# Mutations at the interface of a minibinder with Smittium culicis carbonic anhydrase

The binder covered a face of Smittium culicis carbonic anhydrase where strands exposed tryptophan, tyrosine and leucine side chains. Loops with accessible backbone and a few charged residues bordered this hydrophobic patch.

Target sequence: MYILYLAFCKIPDLGTIFTLRNIANCVCKSDINSLSVVQYAIEGLGIKEIAVVGHTNCGGIEASLDIDALDGPIKDWLLPINKLYLDNKDEMDKLSCRKEKLDNLCKLNIRRVVGIIDELDFINKARSNGDIIKIKGWIYDIGSGGLHDLGITTH

Starting binder sequence: SPELDRAFREFERAAERLAREFDPEDRPLFERQVAAIEEMYESGNFEKAAVEVQIAADFAMDHLPPAVRRAIREGDNPARRAFARFIRLLLQ

Here is the predicted structure of the unmutated complex.
Amino acid sequence: MYILYLAFCKIPDLGTIFTLRNIANCVCKSDINSLSVVQYAIEGLGIKEIAVVGHTNCGGIEASLDIDALDGPIKDWLLPINKLYLDNKDEMDKLSCRKEKLDNLCKLNIRRVVGIIDELDFINKARSNGDIIKIKGWIYDIGSGGLHDLGITTH
Amino acid sequence: SPELDRAFREFERAAERLAREFDPEDRPLFERQVAAIEEMYESGNFEKAAVEVQIAADFAMDHLPPAVRRAIREGDNPARRAFARFIRLLLQ
């Protein structure tokens, strides 16, 4: 059983988990690079389990709150996270501090990315051929070094 | 299993040696990652342990001095073998 989590598309120099790492730990339907990594993991490497691992104190999550201060490709990349914040603004405004707001947005983004991966054509093709493909969402606490399951595994 | 326990001990030795190669500002987080791995392993949480080993590995390759990182990349490195074997056995 192999696990993919989001990092650059490479065989790791240390460890053996195939990883895709990018800003804010995202997969985007308009991004051929992230989609190709997921397709290669499933179809090329026979990977059956994918973990979307976000982290606390994520600069990309924080930058998404001030999207109008950004321009160019990084703005386009973070726009969906800003939309996620705005769509959940009433709930976010109930949170008592900025850290709680950012941690909650990070968790929402992990859930969003899990949903994107779960709906991909080559994921559904693999399932229709009899594969059990699980997509998991975890958050890593960069301060403590702890890893927490968000309980949102699809399959 | 005796095989998995041997892999865990090899991982611990490799991680201990690697920890000494970090600059002091980075070493404490790596040591907390190793402690979390040990706790996950001892409580039987093998899938989480495997992912945390990979996170610690990525942290090491992001923060270790360049010469140490090159040594890991270039050879039949003991830390490479120990991390890889432990992850594989955790996920079986």
């Amino acid at each position: 059983m192999y696990i993919l989590y989001l990092a650059f598309c490479k065989i790791p120099d240390l460890g053996t988990i195939f990883t895709l790492r990018n800003i804010a730990n995202c997969v985007c339907k308009s991004d051929i690079n992230s989609l190709s990594v997921v397709q290669y993991a499933i179809e090329g490497l026979g990977i059956k389990e994918i973990a979307v691992v976000g982290h606390t104190n994520c600069g990309g999550i924080e930058a998404s709150l001030d999207i109008d201060a950004l321009d160019g490709p990084i703005k386009d990349w973070l726009l969906p996270i800003n939309k996620l914040y705005l769509d959940n603004k009433d709930e976010m405004d109930k949170l008592s501090c900025r850290k709680e707001k950012l941690d909650n947005l990070c968790k929402l983004n992990i859930r969003r990315v899990v949903g994107i991966i779960d709906e991909l054509d080559f994921i559904n093709k693999a399932r229709s051929n009899g594969d059990i493909i699980k997509i998991k969402g975890w958050i890593y606490d960069i301060g403590s070094g702890g890893l927490h399951d968000l309980g949102i595994t699809t399959h | 299993s005796p095989e998995l326990d041997r892999a865990f001990r090899e991982f611990e030795r490799a991680a201990e040696r690697l920890a000494r190669e970090f600059d002091p500002e980075d070493r404490p987080l790596f040591e907390r990652q190793v402690a979390a791995i040990e706790e996950m392993y001892e409580s039987g949480n093998f899938e989480k342990a495997a992912v945390e080993v990979q996170i610690a590995a990525d942290f090491a390759m992001d923060h270790l001095p360049p010469a140490v990182r090159r040594a890991i990349r270039e050879g039949d490195n003991p830390a490479r073998r120990a991390f890889a074997r432990f992850i594989r056995l955790l996920l079986q």

In the 92-residue minibinder, helix 3 lay across target W138, Y140 and L147, helix 2 reached target Y140 and G143, and helices 4 and 5 met the target segment from D13 to I17. All structures were computed, and every binding outcome was a prediction from a modelled interface, not a measurement. Each mutant was built on and compared with the baseline, the best design up to that point.

## The strand face and the central helix

M40L replaced a helix 2 methionine that only grazed target L147. The mutant's predicted binding was on par with that of the baseline, which was retained. Binder L40 made no lasting target contact, suggesting that the choice between these hydrophobic side chains mattered little at the rim.

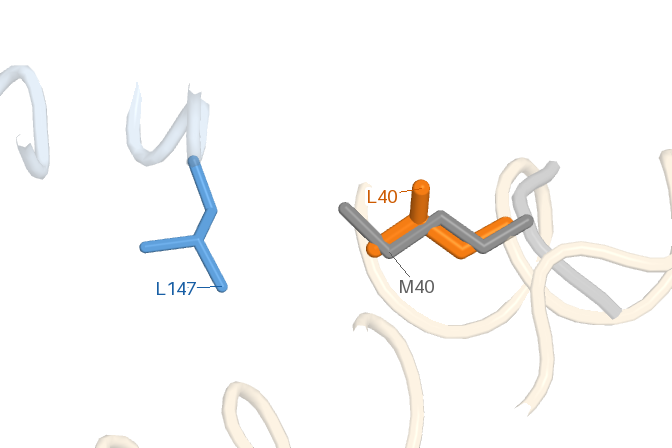
M40L beside target L147, with the old side chain in gray, the new one in orange and the target in blue. These views use one predicted model apiece and draw its polar contacts as dashes; the text goes by what most predictions agree on, which may be fewer bonds.

V51E+Q54W altered helix 3, where V51 rested on target W138 and L147, and Q54 hydrogen-bonded to the target backbone at L14, T16 and I17. On this prediction, the pair made binding far weaker. No reliable binding arrangement emerged, but a charge on the hydrophobic patch and a bulky ring against the loop were both plausible causes.

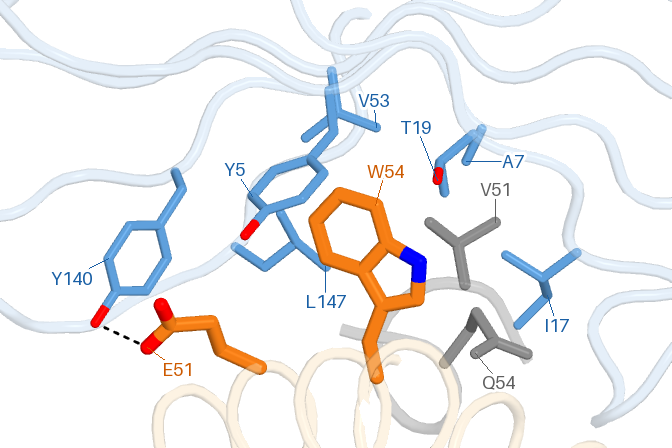
V51E+Q54W among target Y5, I17, T19, Y140 and L147.

I55Q put an amide where binder I55 had lain against target Y140 and L147. Predicted affinity stood below that of the baseline. The mutant could not be placed with confidence; a polar group was probably a poor partner for these aromatic and aliphatic surfaces.

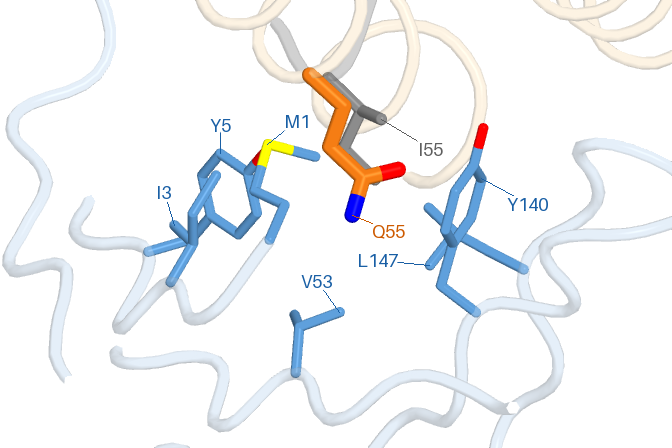
I55Q near target I3, Y5, Y140 and L147.

V51F+Q54Y+A84N put aromatic rings in place of the valine on target W138 and L147 and the glutamine on the target loop, and changed a helix 5 alanine that brushed target T16. The combination was predicted to be affinity-reducing. Its pose was uncertain, so crowding by the rings was only a possible explanation.

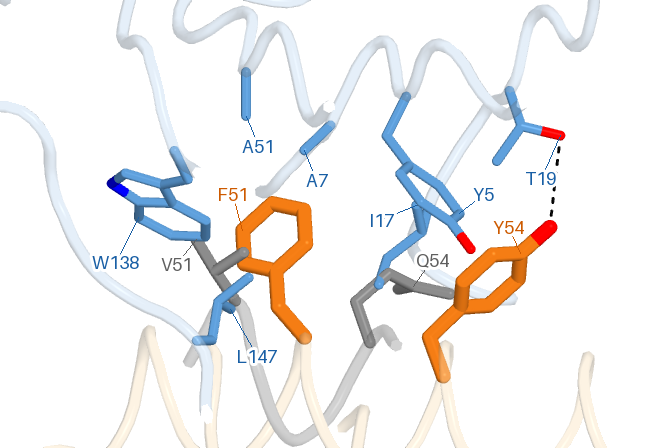
V51F+Q54Y with target Y5, I17, W138 and L147.

## The flanking loops and the ends of the patch

E52Q+A84Q changed binder E52, which leaned on target Y140, and A84, at the fringe of target T16. Computed affinity was essentially unchanged, and neither mutation was kept. Binder Q52 hydrogen-bonded to the backbone of target G145 and touched L147, while binder Q84 bonded to the backbone of target D13 and G15. Losses elsewhere, including the bond from binder Q54 to target L14, may have offset these gains.

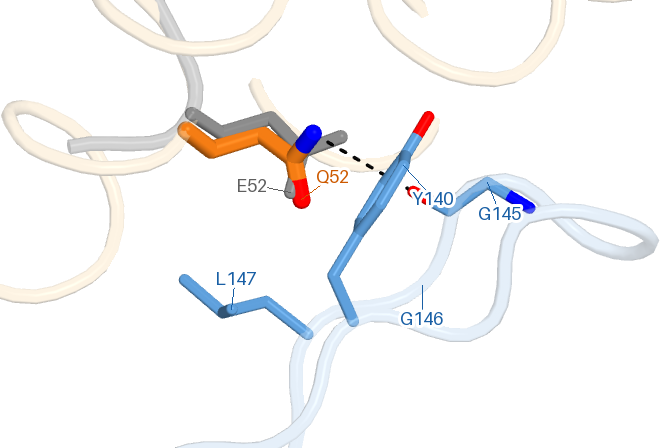
E52Q beside target Y140, G145, G146 and L147.

V51A+R73W shortened the valine on target W138 and L147 and replaced a helix 4 arginine salt-bridged to target D13. This mutant was predicted to bind about as well as the baseline, which stayed in place. The binder shifted: its A51 still reached target W138, but its W73 found no steady partner. A smaller side chain at binder position 51 thus seemed tolerable, and the salt bridge dispensable.

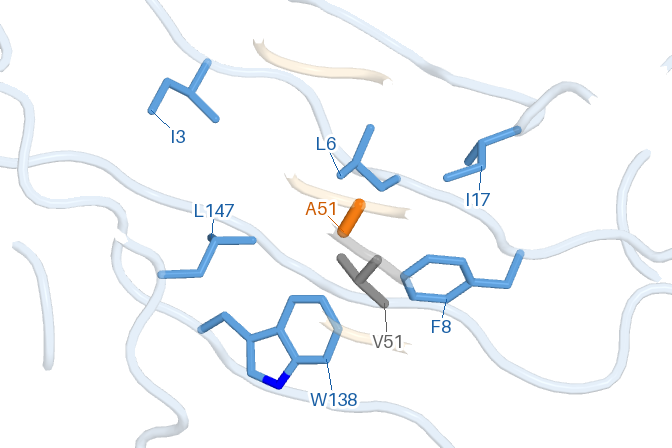
V51A near target I17, W138 and L147.

E47N+A50W replaced binder E47, which formed a salt bridge with target K136 and lay on W138, and binder A50, which skimmed target I17. Together they were expected to make binding much weaker. No dependable pose was found. Loss of the salt bridge, insufficient room for tryptophan, or both could have been responsible.

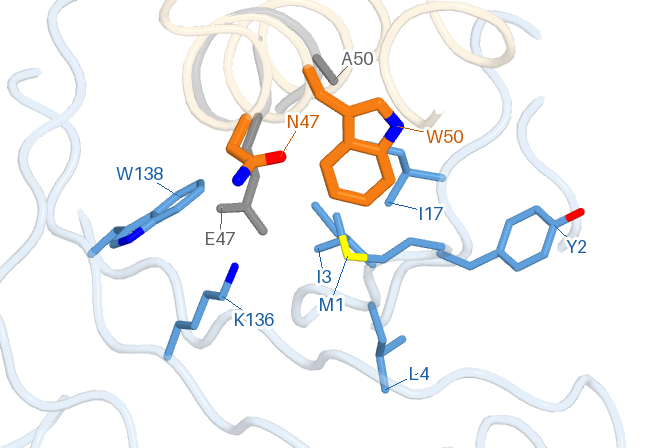
E47N+A50W laid onto the baseline pose, with target I17, K136 and W138.

Q54M+I55W exchanged the glutamine bonded to the target loop backbone and the isoleucine on target Y140 and L147. Modelled affinity fell far below that of the baseline, and the binder's placement was unresolved. Methionine lacked the amide needed for those hydrogen bonds, and tryptophan may have overfilled the centre of the interface.

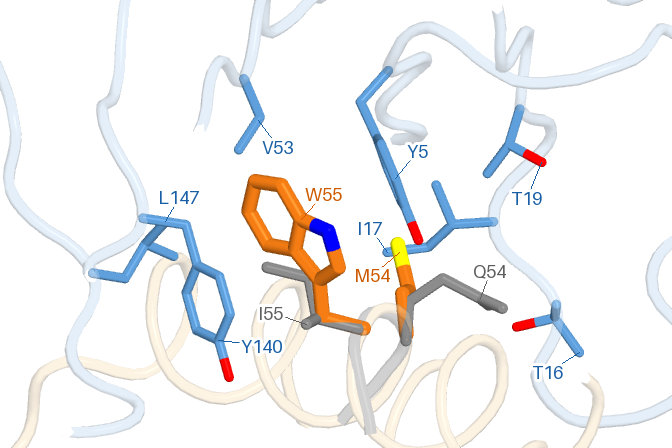
Q54M+I55W laid onto the baseline pose, with target T16, I17, Y140 and L147.

A50L+E52D+I87N affected the alanine near target I17, the glutamate on target Y140 and a helix 5 isoleucine covering target G15 and I17. The prediction classed this set as affinity-reducing. Without a trustworthy pose the cause remained open, although binder N87 would have offered target I17 less hydrophobic cover.

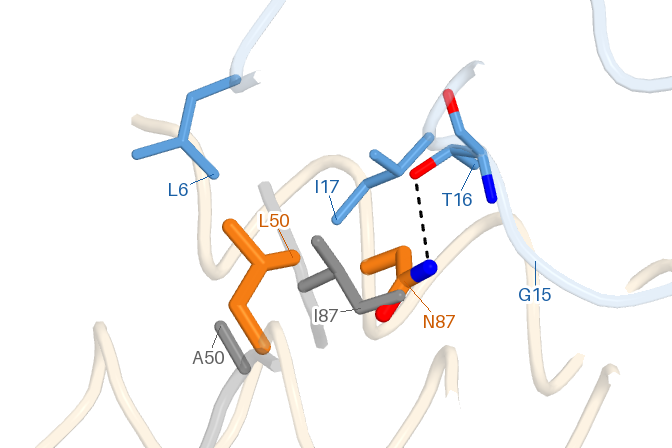
A50L+I87N near target G15, T16 and I17.

K48R+I72L+I87Y changed a lysine that lay on target W138 and bonded to the L147 backbone, an isoleucine on target L14, and the isoleucine over target G15 and I17. Predicted affinity for the target was reduced. The new contacts could not be established. The bulkier binder Y87 may have fitted poorly, but the two conservative mutations could not be excluded.

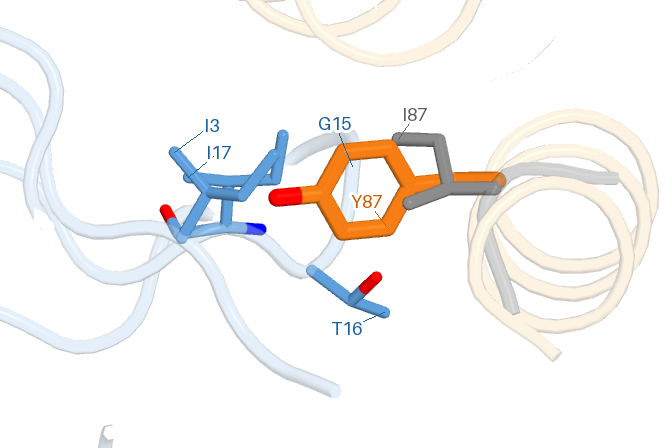
I87Y laid onto the baseline pose, with target G15, T16 and I17.

A50Y+Q54R+L91A replaced the alanine beside target I17, the glutamine on the target loop and a leucine with no persistent target contact. The mutant's modelled binding was weaker than the baseline's, and its position was uncertain. As with earlier enlargements at binder positions 50 and 54, crowding near target I17 was a reasonable inference.

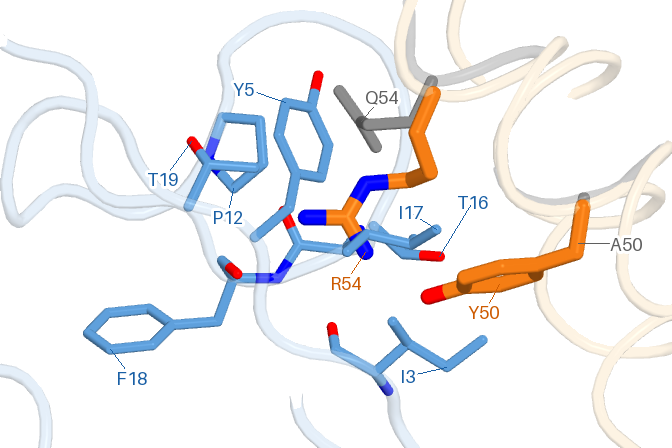
A50Y+Q54R laid onto the baseline pose, with target Y5, T16, I17 and T19.

## Target Y140 and the charged margins

Q33M+M40Q, still made on the starting design, changed two helix 2 residues: Q33, hydrogen-bonded to target Y140, and M40, just within reach of target L147. On this prediction, the pair strengthened binding, and it became the baseline. Binder M33 settled against target Y140, and the pose shifted, bringing binder E52 onto target L147 and binder I55 onto target Y5. Binder Q54 lost its contacts with target L14 and G15. Methionine's suitability for aromatic surfaces may have helped, although neither mutation was tested alone.

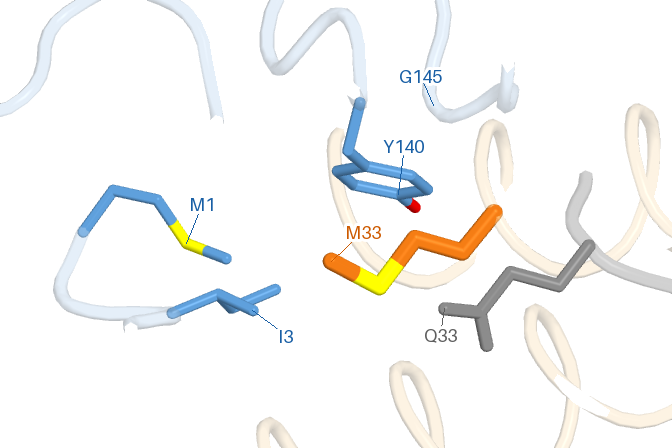
Q33M with target M1, I3, Y140 and G145.

E47P+K48E+D58E altered the glutamate paired with target K136, the lysine on target W138 and an aspartate touching target Y5 and R21. Computed affinity stood far below that of the new baseline. Binder E58 gained a salt bridge to target R21, but binder D62 lost its own. Binder P47 touched target F8 and could not pair with K136, while binder E48 sat near the like charge of target D149. Poorer electrostatics, perhaps with helix disturbance by proline, probably accounted for the drop.

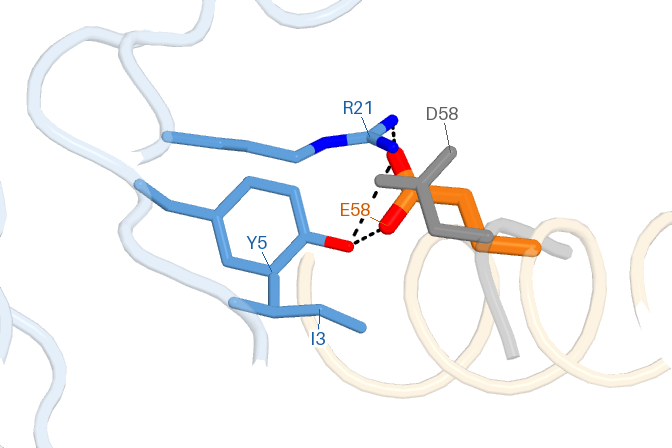
D58E beside target I3, Y5 and R21.

A36G+A50S+E52Q changed two alanines in marginal contact with target S144–G146 and I17, respectively, and the glutamate now on target L147. The set was predicted to be affinity-enhancing, and all three mutations were carried forward. Binder G36 and S50 remained peripheral, whereas Q52 lay against target Y140 and L147 and hydrogen-bonded to the backbone of target G145 and L147. An amide can donate to backbone carbonyls, which a carboxylate cannot. However, E52Q had been neutral alongside A84Q, so any benefit probably depended on context.

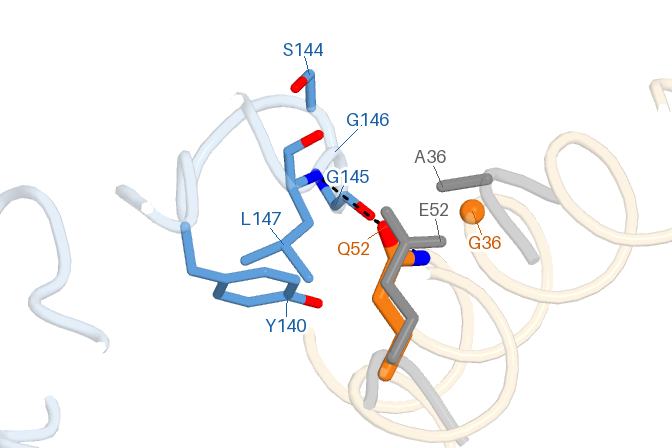
A36G+E52Q with target Y140, S144, G145, G146 and L147.

## Around target W138 and L147

Q40T+E47D+I87H replaced the glutamine bordering target L147, the glutamate on target K136 and W138, and the isoleucine on target I17. Modelled affinity was reduced. Binder H87 still met target I17, but binder T40 had no stable contact. Binder D47 lost target K136 and W138 while remaining near the negative target E49, suggesting that the shorter acid kept the repulsion without the attraction. Binder Q52 also lost contacts, so no single cause was isolated.

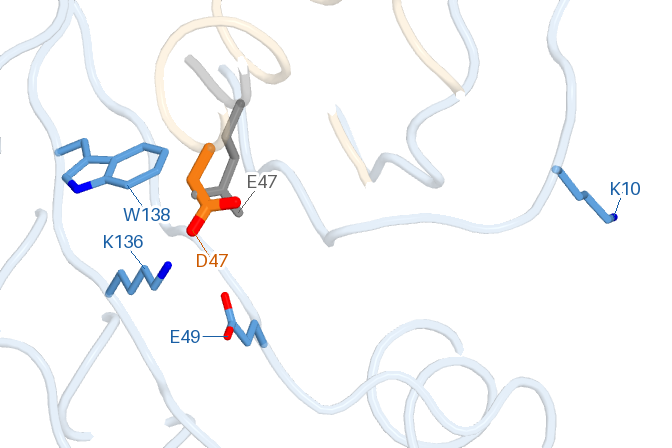
E47D near target K10, E49, K136 and W138.

V51W enlarged the valine seated on target W138 and L147. This mutant's predicted binding was far weaker than the baseline's, and no convincing pose was obtained. Since alanine had been tolerated here and the phenylalanine-containing mutant had not, the site probably lacked room for a ring.

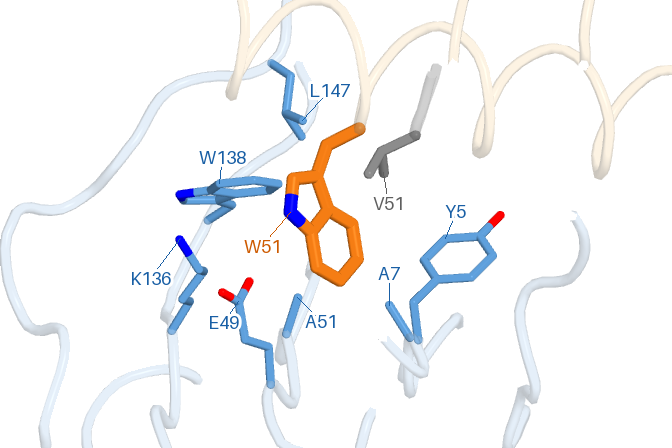
V51W among target Y5, E49, K136, W138 and L147.

K48M removed the charge from a lysine that, in this baseline, lay against target L147. The mutation was predicted to make binding stronger and was kept. Binder M48 spread across target W138, L147, H148 and D149. Its flexible, uncharged chain likely covered the hydrophobic patch without the cost of partly burying a charge.

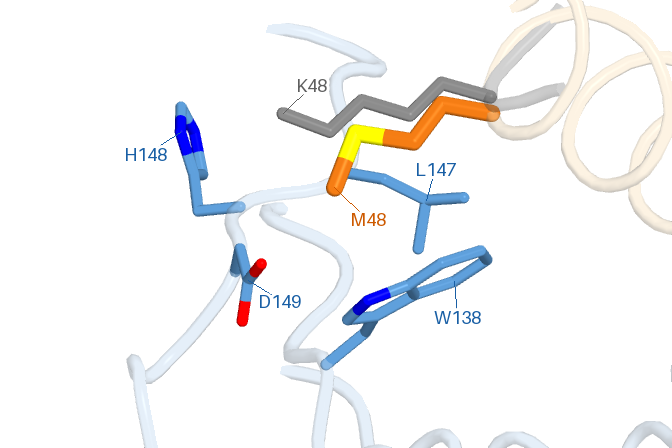
K48M against target W138, L147, H148 and D149.

## The whole interface

The best design carried Q33M+A36G+M40Q+K48M+A50S+E52Q. It was predicted to bind far better than the starting design, with a confidently modelled interface.

Final binder sequence: SPELDRAFREFERAAERLAREFDPEDRPLFERMVAGIEEQYESGNFEMASVQVQIAADFAMDHLPPAVRRAIREGDNPARRAFARFIRLLLQ

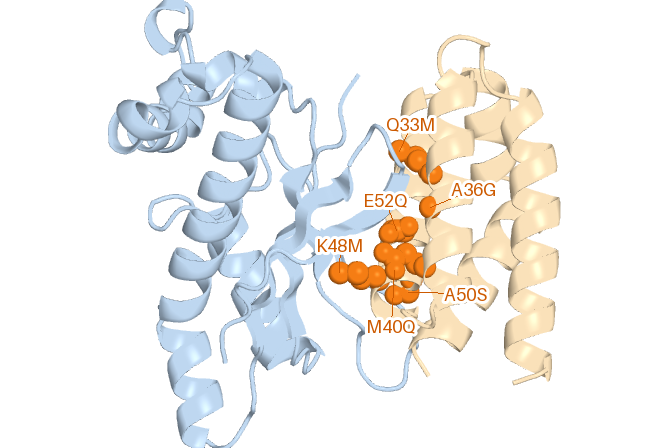
The final complex, with the target in pale blue, the binder in pale orange and side chains that differ from the start as orange spheres.

The predictions favored a binder whose helix 3 covered target W138, Y140 and L147 with hydrophobic side chains of moderate size: methionine at position 48, valine (or alanine) at 51 and isoleucine at 55. Around this core, they favored binder M33 on target Y140, binder Q52 on the backbone of target G145 and L147, and binder I87 on target I17, although this evidence came from combined mutations. At the margins, the preferred design kept binder E47, long enough to reach target K136, and binder D58 and D62 paired with target R21.

The clearest things to avoid, on these predictions, were tryptophan at binder position 51 and polar glutamine at 55. Combined mutants also argued against acids at binder positions 48 and 51, bulky side chains at 50, 54 and 55, polar or aromatic replacements at 87, and loss of the salt bridge to target K136.